Designing a minibinder against a periplasmic mercury ion-binding protein

A cysteine in a loop, flanked by a phenylalanine and a proline, marked one end of the site on this periplasmic mercury ion-binding protein from Alphaproteobacteria. All structures and binding outcomes here were computed, and none was tested by experiment.

Target sequence: MAAPQQARIEVSELFCPSCPLIAAQAVKSIDSVEIIEGDYDQDAETIVFLVSFDDAVTNAEEIADAPFEYGYPGRVLEMLTGS

Starting binder, 94 residues: SPLSSEEMVRKILEIGEKNGVSEELIEKVKEVVEKVREKRANGQAKKKGENEDLVEIKDLAPLVHISKDPKVSKEDREKIDETLTIIVERMDQQ

Co-folded model of the target and the binder:
């Protein structure tokens, strides 16, 4: 199988202890998405997710938009190429 | 015994009502209560050990919005956050 696409997604305004957990669930709810790692910065109120996804199913912008519904702005920091 | 999904959502609802958050938001949370009750009645309870997990990610948005409401005291926000943490952690259990 070809390797899935990867991206780094920054989610911000995580004002509460449960906020990064909720952001993670929102991201994981997008079809094909797996969170490889998360780098939570409590002082900045941000988390950066490294995600994998199937670009035939979704895209990084859709993934970054998922936490918005909960009040957590998201943006794509970078796209990664496999290998 | 651990709290059921309905008990947890009602706890957040009661805090929102006590603090006087908007009626629109209260109605959305009441809809989450009814959704959870219907799932339980239909035998859709997921249990890992004794932990009921009937709250879906889509149901969390109105609950989070209560915790963000400026009318909610800091003390009550912490109670909501503790409850949300439990709800979300159950979503990750296998």
């Amino acid at each position: 199988m070809a390797a899935p696409q990867q991206a780094r997604i920054e989610v911000s305004e995580l004002f509460c202890p449960s906020c990064p957990l909720i952001a993670a669930q929102a991201v994981k709810s997008i079809d094909s998405v797996e969170i490889i790692e998360g780098d939570y910065d409590q002082d900045a109120e941000t988390i950066v997710f490294l995600v994998s996804f199937d670009d035939a199913v979704t895209n990084a912008e859709e993934i970054a938009d998922a936490p918005f519904e909960y009040g957590y702005p998201g943006r794509v920091l970078e796209m990664l190429t496999g290998s | 015994s651990p709290l059921s999904s309905e008990e947890m959502v009602r706890k957040i609802l009661e805090i929102g009502e006590k603090n006087g958050v908007s009626e629109e938001l209260i109605e959305k949370v009441k809809e989450v209560v009814e959704k959870v009750r219907e799932k339980r009645a239909n035998g859709q309870a997921k249990k890992k050990g004794e932990n009921e997990d009937l709250v879906e990610i889509k149901d969390l948005a109105p609950l989070v919005h209560i915790s963000k409401d400026p009318k909610v005291s800091k003390e009550d926000r912490e109670k909501i956050d503790e409850t949300l943490t439990i709800i979300v952690e159950r979503m990750d259990q296998q």

The target's loop of F15, C16 and P17 led into a helix bearing S18, L21, I22, Q25 and K28, with E69, Y70 and Y72 nearby. The binder met this surface with helix 3 (interface positions 57 to 68) and helix 4 (81 to 92). Each mutant was made from the best binder so far, the current lead, and compared with it.

The D81→E mutant seemed, in the prediction, to bind far less strongly than the starting design. On helix 4, aspartate had hydrogen-bonded to both the backbone and side chain of the target's S18. Glutamate lay against the target's C16 and P17 without those bonds, perhaps because its extra carbon spoiled the fit.

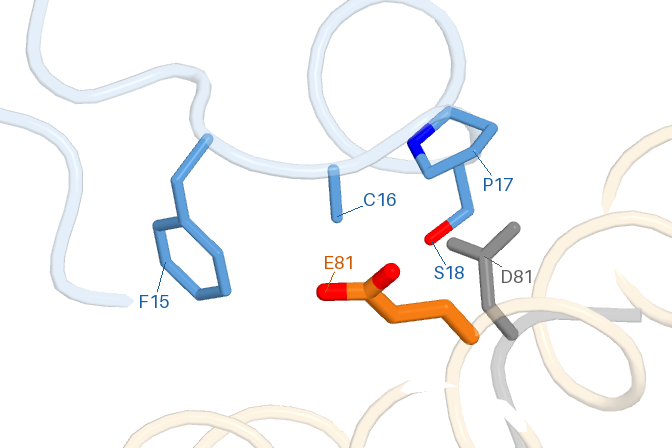
D81→E near the target's F15, C16, P17 and S18, with the old side chain gray, the new one orange and target residues blue. Throughout, dashed lines are the polar contacts of just the one model drawn; the text goes by what most predictions agree on, which may be fewer bonds.

Together, K58→D, L60→P and L84→V were predicted to leave the binder much less able to bind. No reliable pose emerged. L60 had rested against the target's I22 and Y70, while the other two only grazed the site. Proline can break a helix, but its effect was not isolated.

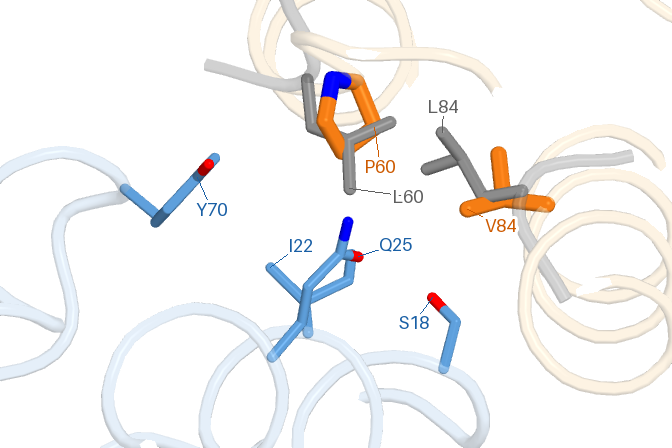
L60→P and L84→V beside the target's S18, I22, Q25 and Y70.

After V88→Q, the modelled interface was plausibly far less stable, and the binder could not be placed with confidence. This helix 4 valine had sat against the target's L21, I22 and Q25, a largely greasy patch that probably suited a longer, polar side chain poorly.

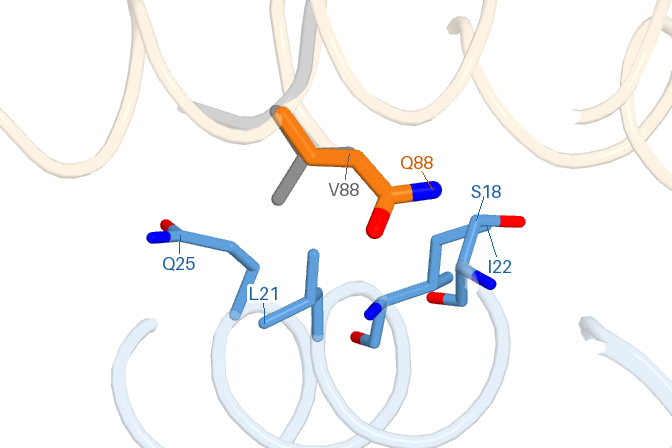
V88→Q, laid onto the earlier pose, near the target's L21, I22 and Q25.

Owing to I57→V, the computed complex strengthened. Isoleucine on helix 3 had touched the target's Q25, A26 and Y70. Valine kept the Q25 contact and the backbone hydrogen bond to Y70, while the binder's V88 lost touch with the target's I22. The contacts did not explain the gain, but this mutant became the current lead.

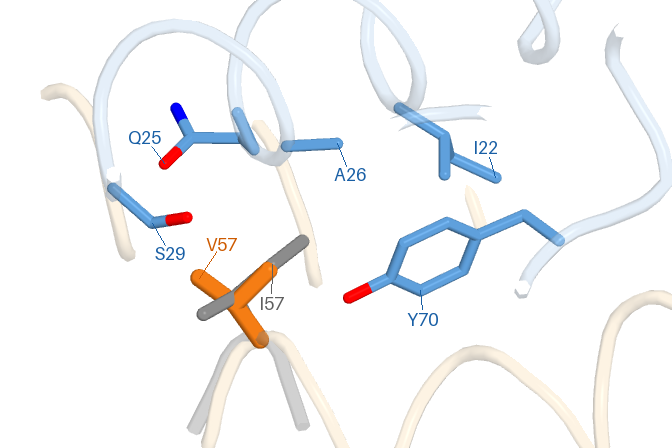
I57→V among the target's Q25, A26, S29 and Y70.

The mutant combining V64→S, K68→G and M91→A was predicted to bind far less strongly than the current lead. Serine traded valine's nonpolar contacts with the target's I22 and Y72 for a touch on C16 and a hydrogen bond to Y72. Glycine hardly reached the target's F15, and alanine let go of Q25. The pose shifted, and the binder's V57, L60 and A61 lost their hold on Y70. Shrinking three side chains together probably removed too much support.

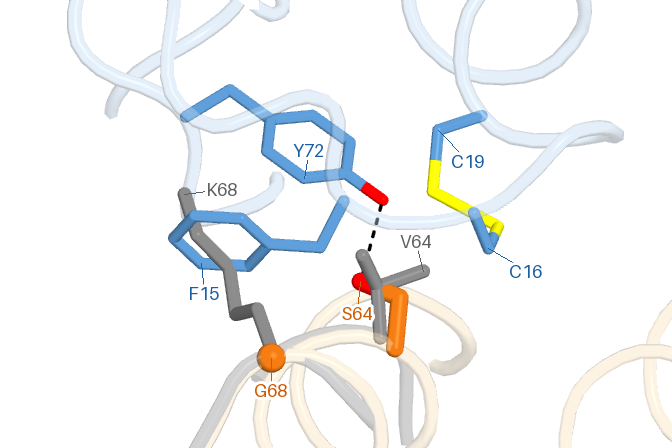
V64→S and K68→G, with the old binder laid onto the new pose, near the target's F15, C16 and Y72.

K68→R, L84→H and V88→R together were expected to leave the binder much less able to bind, and gave no dependable pose. The original residues had touched the target's F15, I22, and L21 and Q25, respectively. Polar bulk facing that leucine and isoleucine was a likely cause, though no single mutation could be blamed.

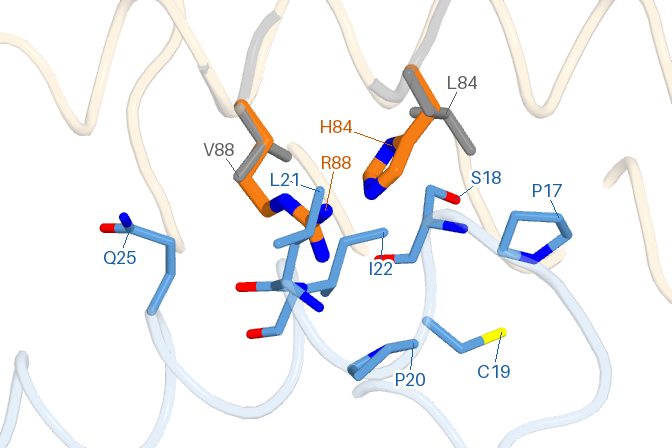
V88→R and L84→H, laid onto the earlier pose, near the target's S18, L21, I22 and Q25.

With K58→R, L60→I and D81→S, the predicted interface was far less stable. Arginine only brushed the target's Y70, and isoleucine kept leucine's partners, but serine lost the hydrogen bonds to the target's S18. The binder's V57 also lost its bond to Y70, and its V64 left I22. A new salt bridge from the binder's K68 to the target's E13 evidently did not compensate.

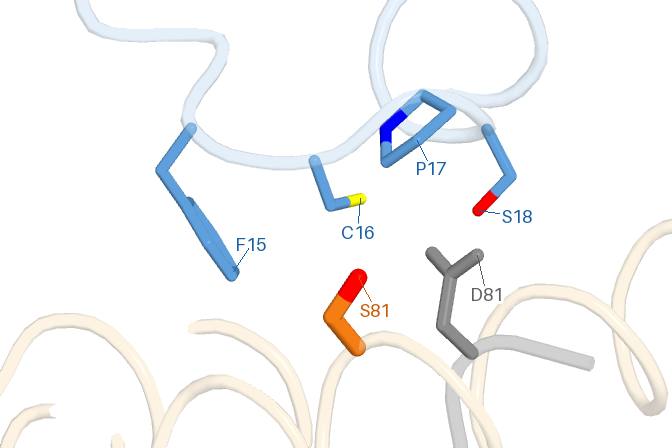
D81→S beside the target's F15, C16, P17 and S18.

Owing to A61→R, the modelled complex weakened greatly. On helix 3, arginine touched the target's E69 and Y70, just as alanine had, and formed no salt bridge with the glutamate. The contacts gave no clear reason, although a long, charged side chain may have fitted badly there.

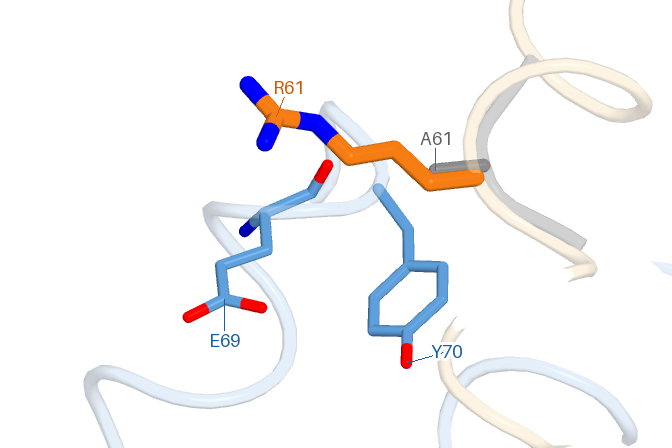
A61→R facing the target's E69 and Y70.

The L84→V mutant seemed to bind less strongly in the model. Both side chains reached from helix 4 to the target's I22, but valine is shorter and less comfortable in a helix, and either property could have mattered.

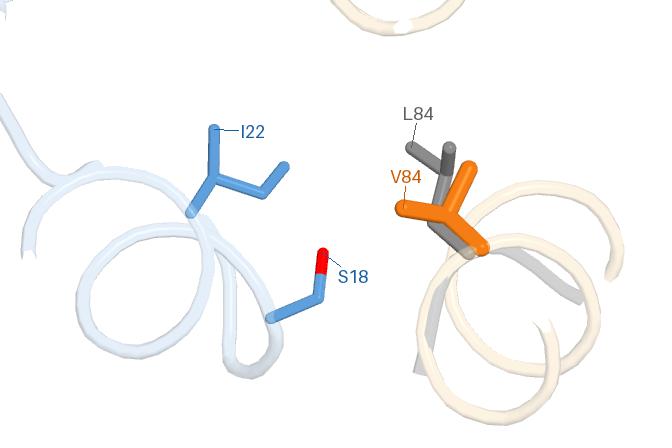
L84→V near the target's S18 and I22.

A61→W was predicted to leave the binder less able to bind, though the loss was smaller than with arginine. The target partners were again E69 and Y70. Tryptophan offered nonpolar surface, but its rigid double ring may have been too large.

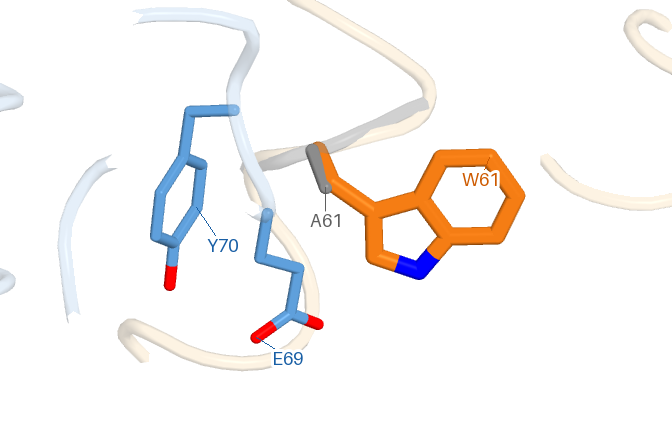
A61→W facing the target's E69 and Y70.

When D81→E was made in the lead carrying V57, the computed interface was plausibly far less stable. Glutamate touched only the target's C16, giving up P17 and the bonds to S18. The binder's H65 also lost its hydrogen bond to the backbone of the target's E69, suggesting that the disturbance spread to helix 3.

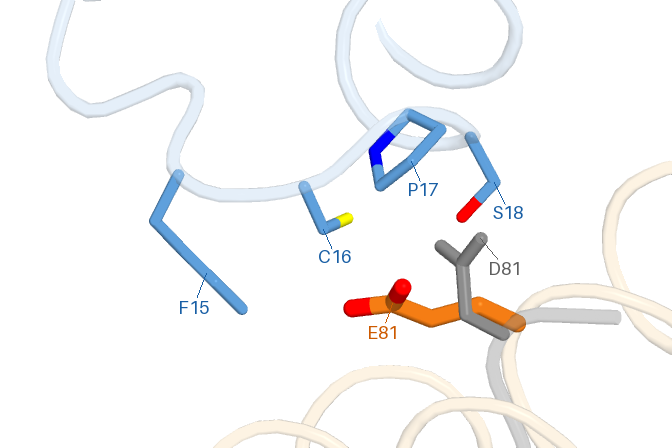
D81→E beside the target's F15, C16, P17 and S18.

With K68→D, the predicted complex held about as well as before. Aspartate on helix 3 leaned on the target's F15 as lysine had, and the binder's V57 picked up the target's S29. Charge apparently mattered little at position 68, and the current lead kept its lysine.

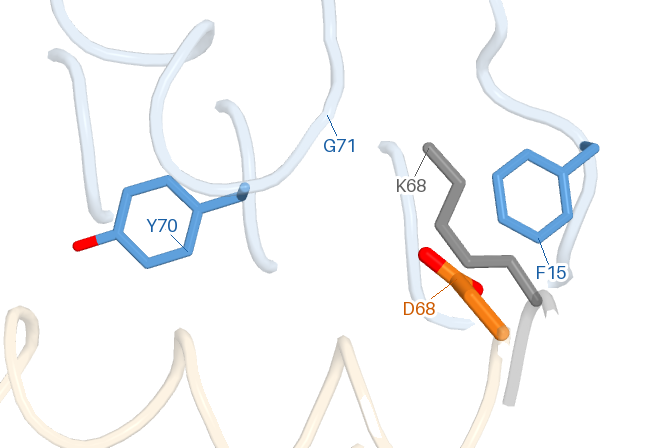
K68→D near the target's F15, Y70 and G71.

The A61→I mutant was predicted to bind more strongly than the current lead, and replaced it. Isoleucine kept alanine's contacts with the target's E69 and Y70, and the binder's V57 now also settled against Y70. A medium-sized hydrophobic side chain probably filled space beside the tyrosine without the charge of arginine or the bulk of tryptophan.

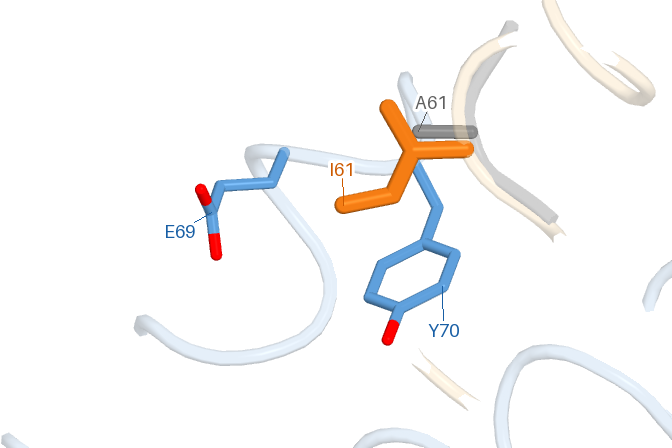
A61→I facing the target's E69 and Y70.

T85→V was expected to leave the binder about as able to bind, and was not kept. Threonine on helix 4 had only skimmed the target's S18 and L21, whereas valine sat against both and P17. The binder's D81 gained the target's C16 and its K68 moved from F15 to Y72, but its V64 lost Y72, so gains and losses may have cancelled.

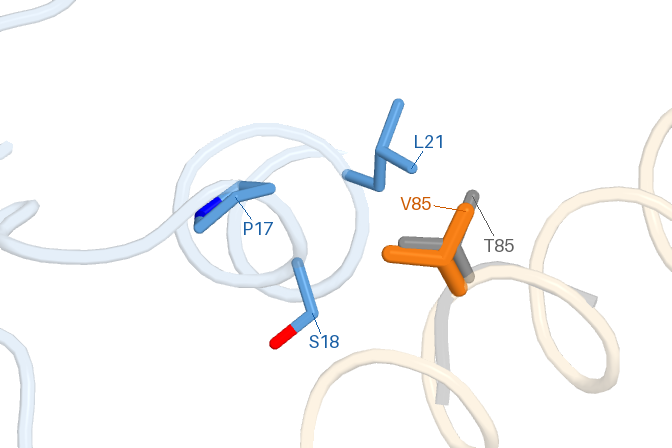
T85→V beside the target's P17, S18 and L21.

After K30→R, the modelled interface was plausibly as stable as before. Neither side chain, out on the binder's helix 2, made lasting contact with the target, and the current lead stayed unchanged.

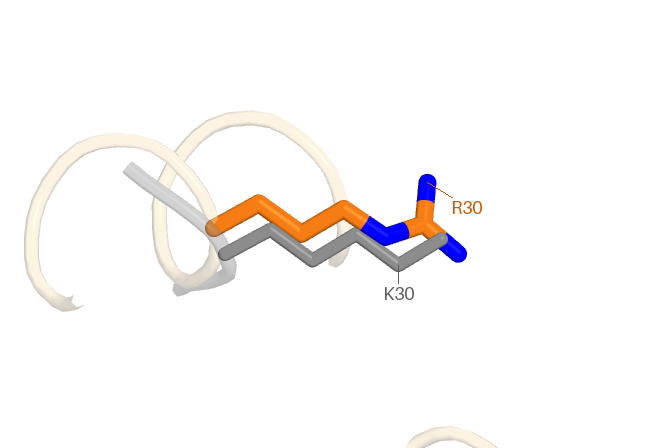
K30→R, with no target residue close enough to be drawn.

Owing to D81→E, made now in the lead carrying V57 and I61, the computed complex weakened greatly. This time glutamate kept the hydrogen bonds to the target's S18 and touched C16 and P17, but the binder's V64 lost the target's Y72 and its L84 lost I22. Across all three backgrounds, the longer side chain seemed unable to fit without costing contacts somewhere.

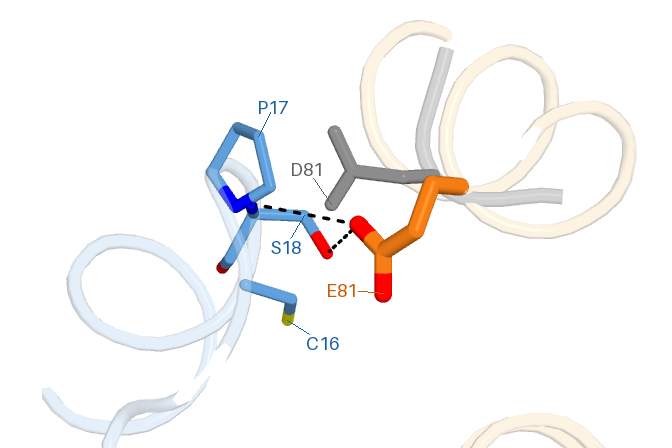
D81→E near the target's C16, P17 and S18.

The mutant combining S67→M, T85→V and V88→A was predicted to bind more strongly, and became the current lead. Where serine on helix 3 had scarcely reached the target's F15, methionine lay against both F15 and C16. Valine covered the target's P17, S18 and L21, and alanine retained L21. The binder's D81 moved its close contact from S18 to C16 while keeping its hydrogen bonds. Added nonpolar coverage of the loop may have helped, but T85→V alone had been neutral and the other two were never tried singly, so none could take the credit.

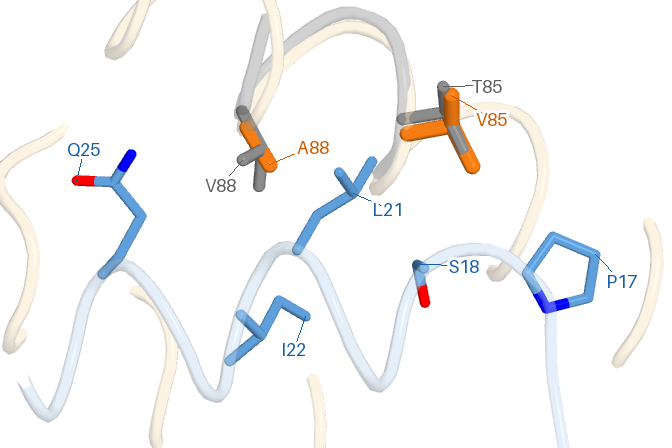
T85→V and V88→A along the target's P17, S18, L21, I22 and Q25.

That mutant was the best overall, carrying I57→V, A61→I, S67→M, T85→V and V88→A. Its interface was modelled with confidence, and its predicted binding was far better than that of the start.

Final binder: SPLSSEEMVRKILEIGEKNGVSEELIEKVKEVVEKVREKRANGQAKKKGENEDLVEVKDLIPLVHIMKDPKVSKEDREKIDETLVIIAERMDQQ

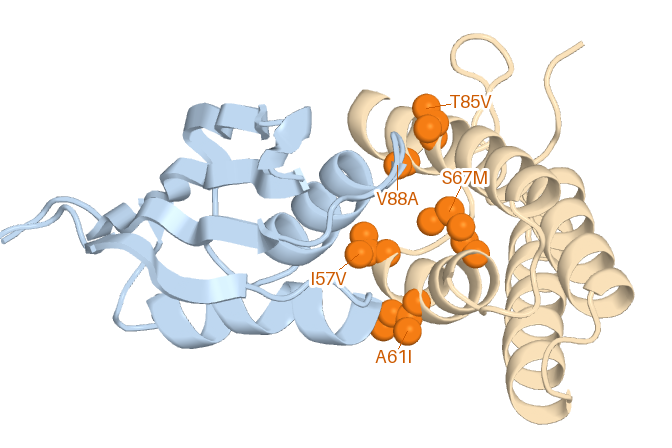
The final complex, with the target pale blue, the binder pale orange and the side chains that differ from the start as orange spheres.

For this target, the predictions favored aspartate at binder position 81, hydrogen-bonded to the target's S18, within a mostly hydrophobic face. On helix 3 they favored valine at 57 and isoleucine at 61 against the target's Y70, with L60 and V64 retained over its I22. On helix 4 they favored leucine at 84 and a small nonpolar residue at 88. Methionine at 67 and valine at 85 suited the cysteine loop as part of a combination, while 68 tolerated either charge.

Polar contacts completed the best model, though their value was not tested separately: the binder's K58 and H65 engaged the target's E69, its K68 bonded to the backbone of G71, and its D92 held Q25 and K28. The predictions argued against glutamate at 81, arginine or tryptophan at 61, valine at 84 and glutamine at 88, and against combinations that put proline in helix 3 or trimmed 64, 68 and 91 together.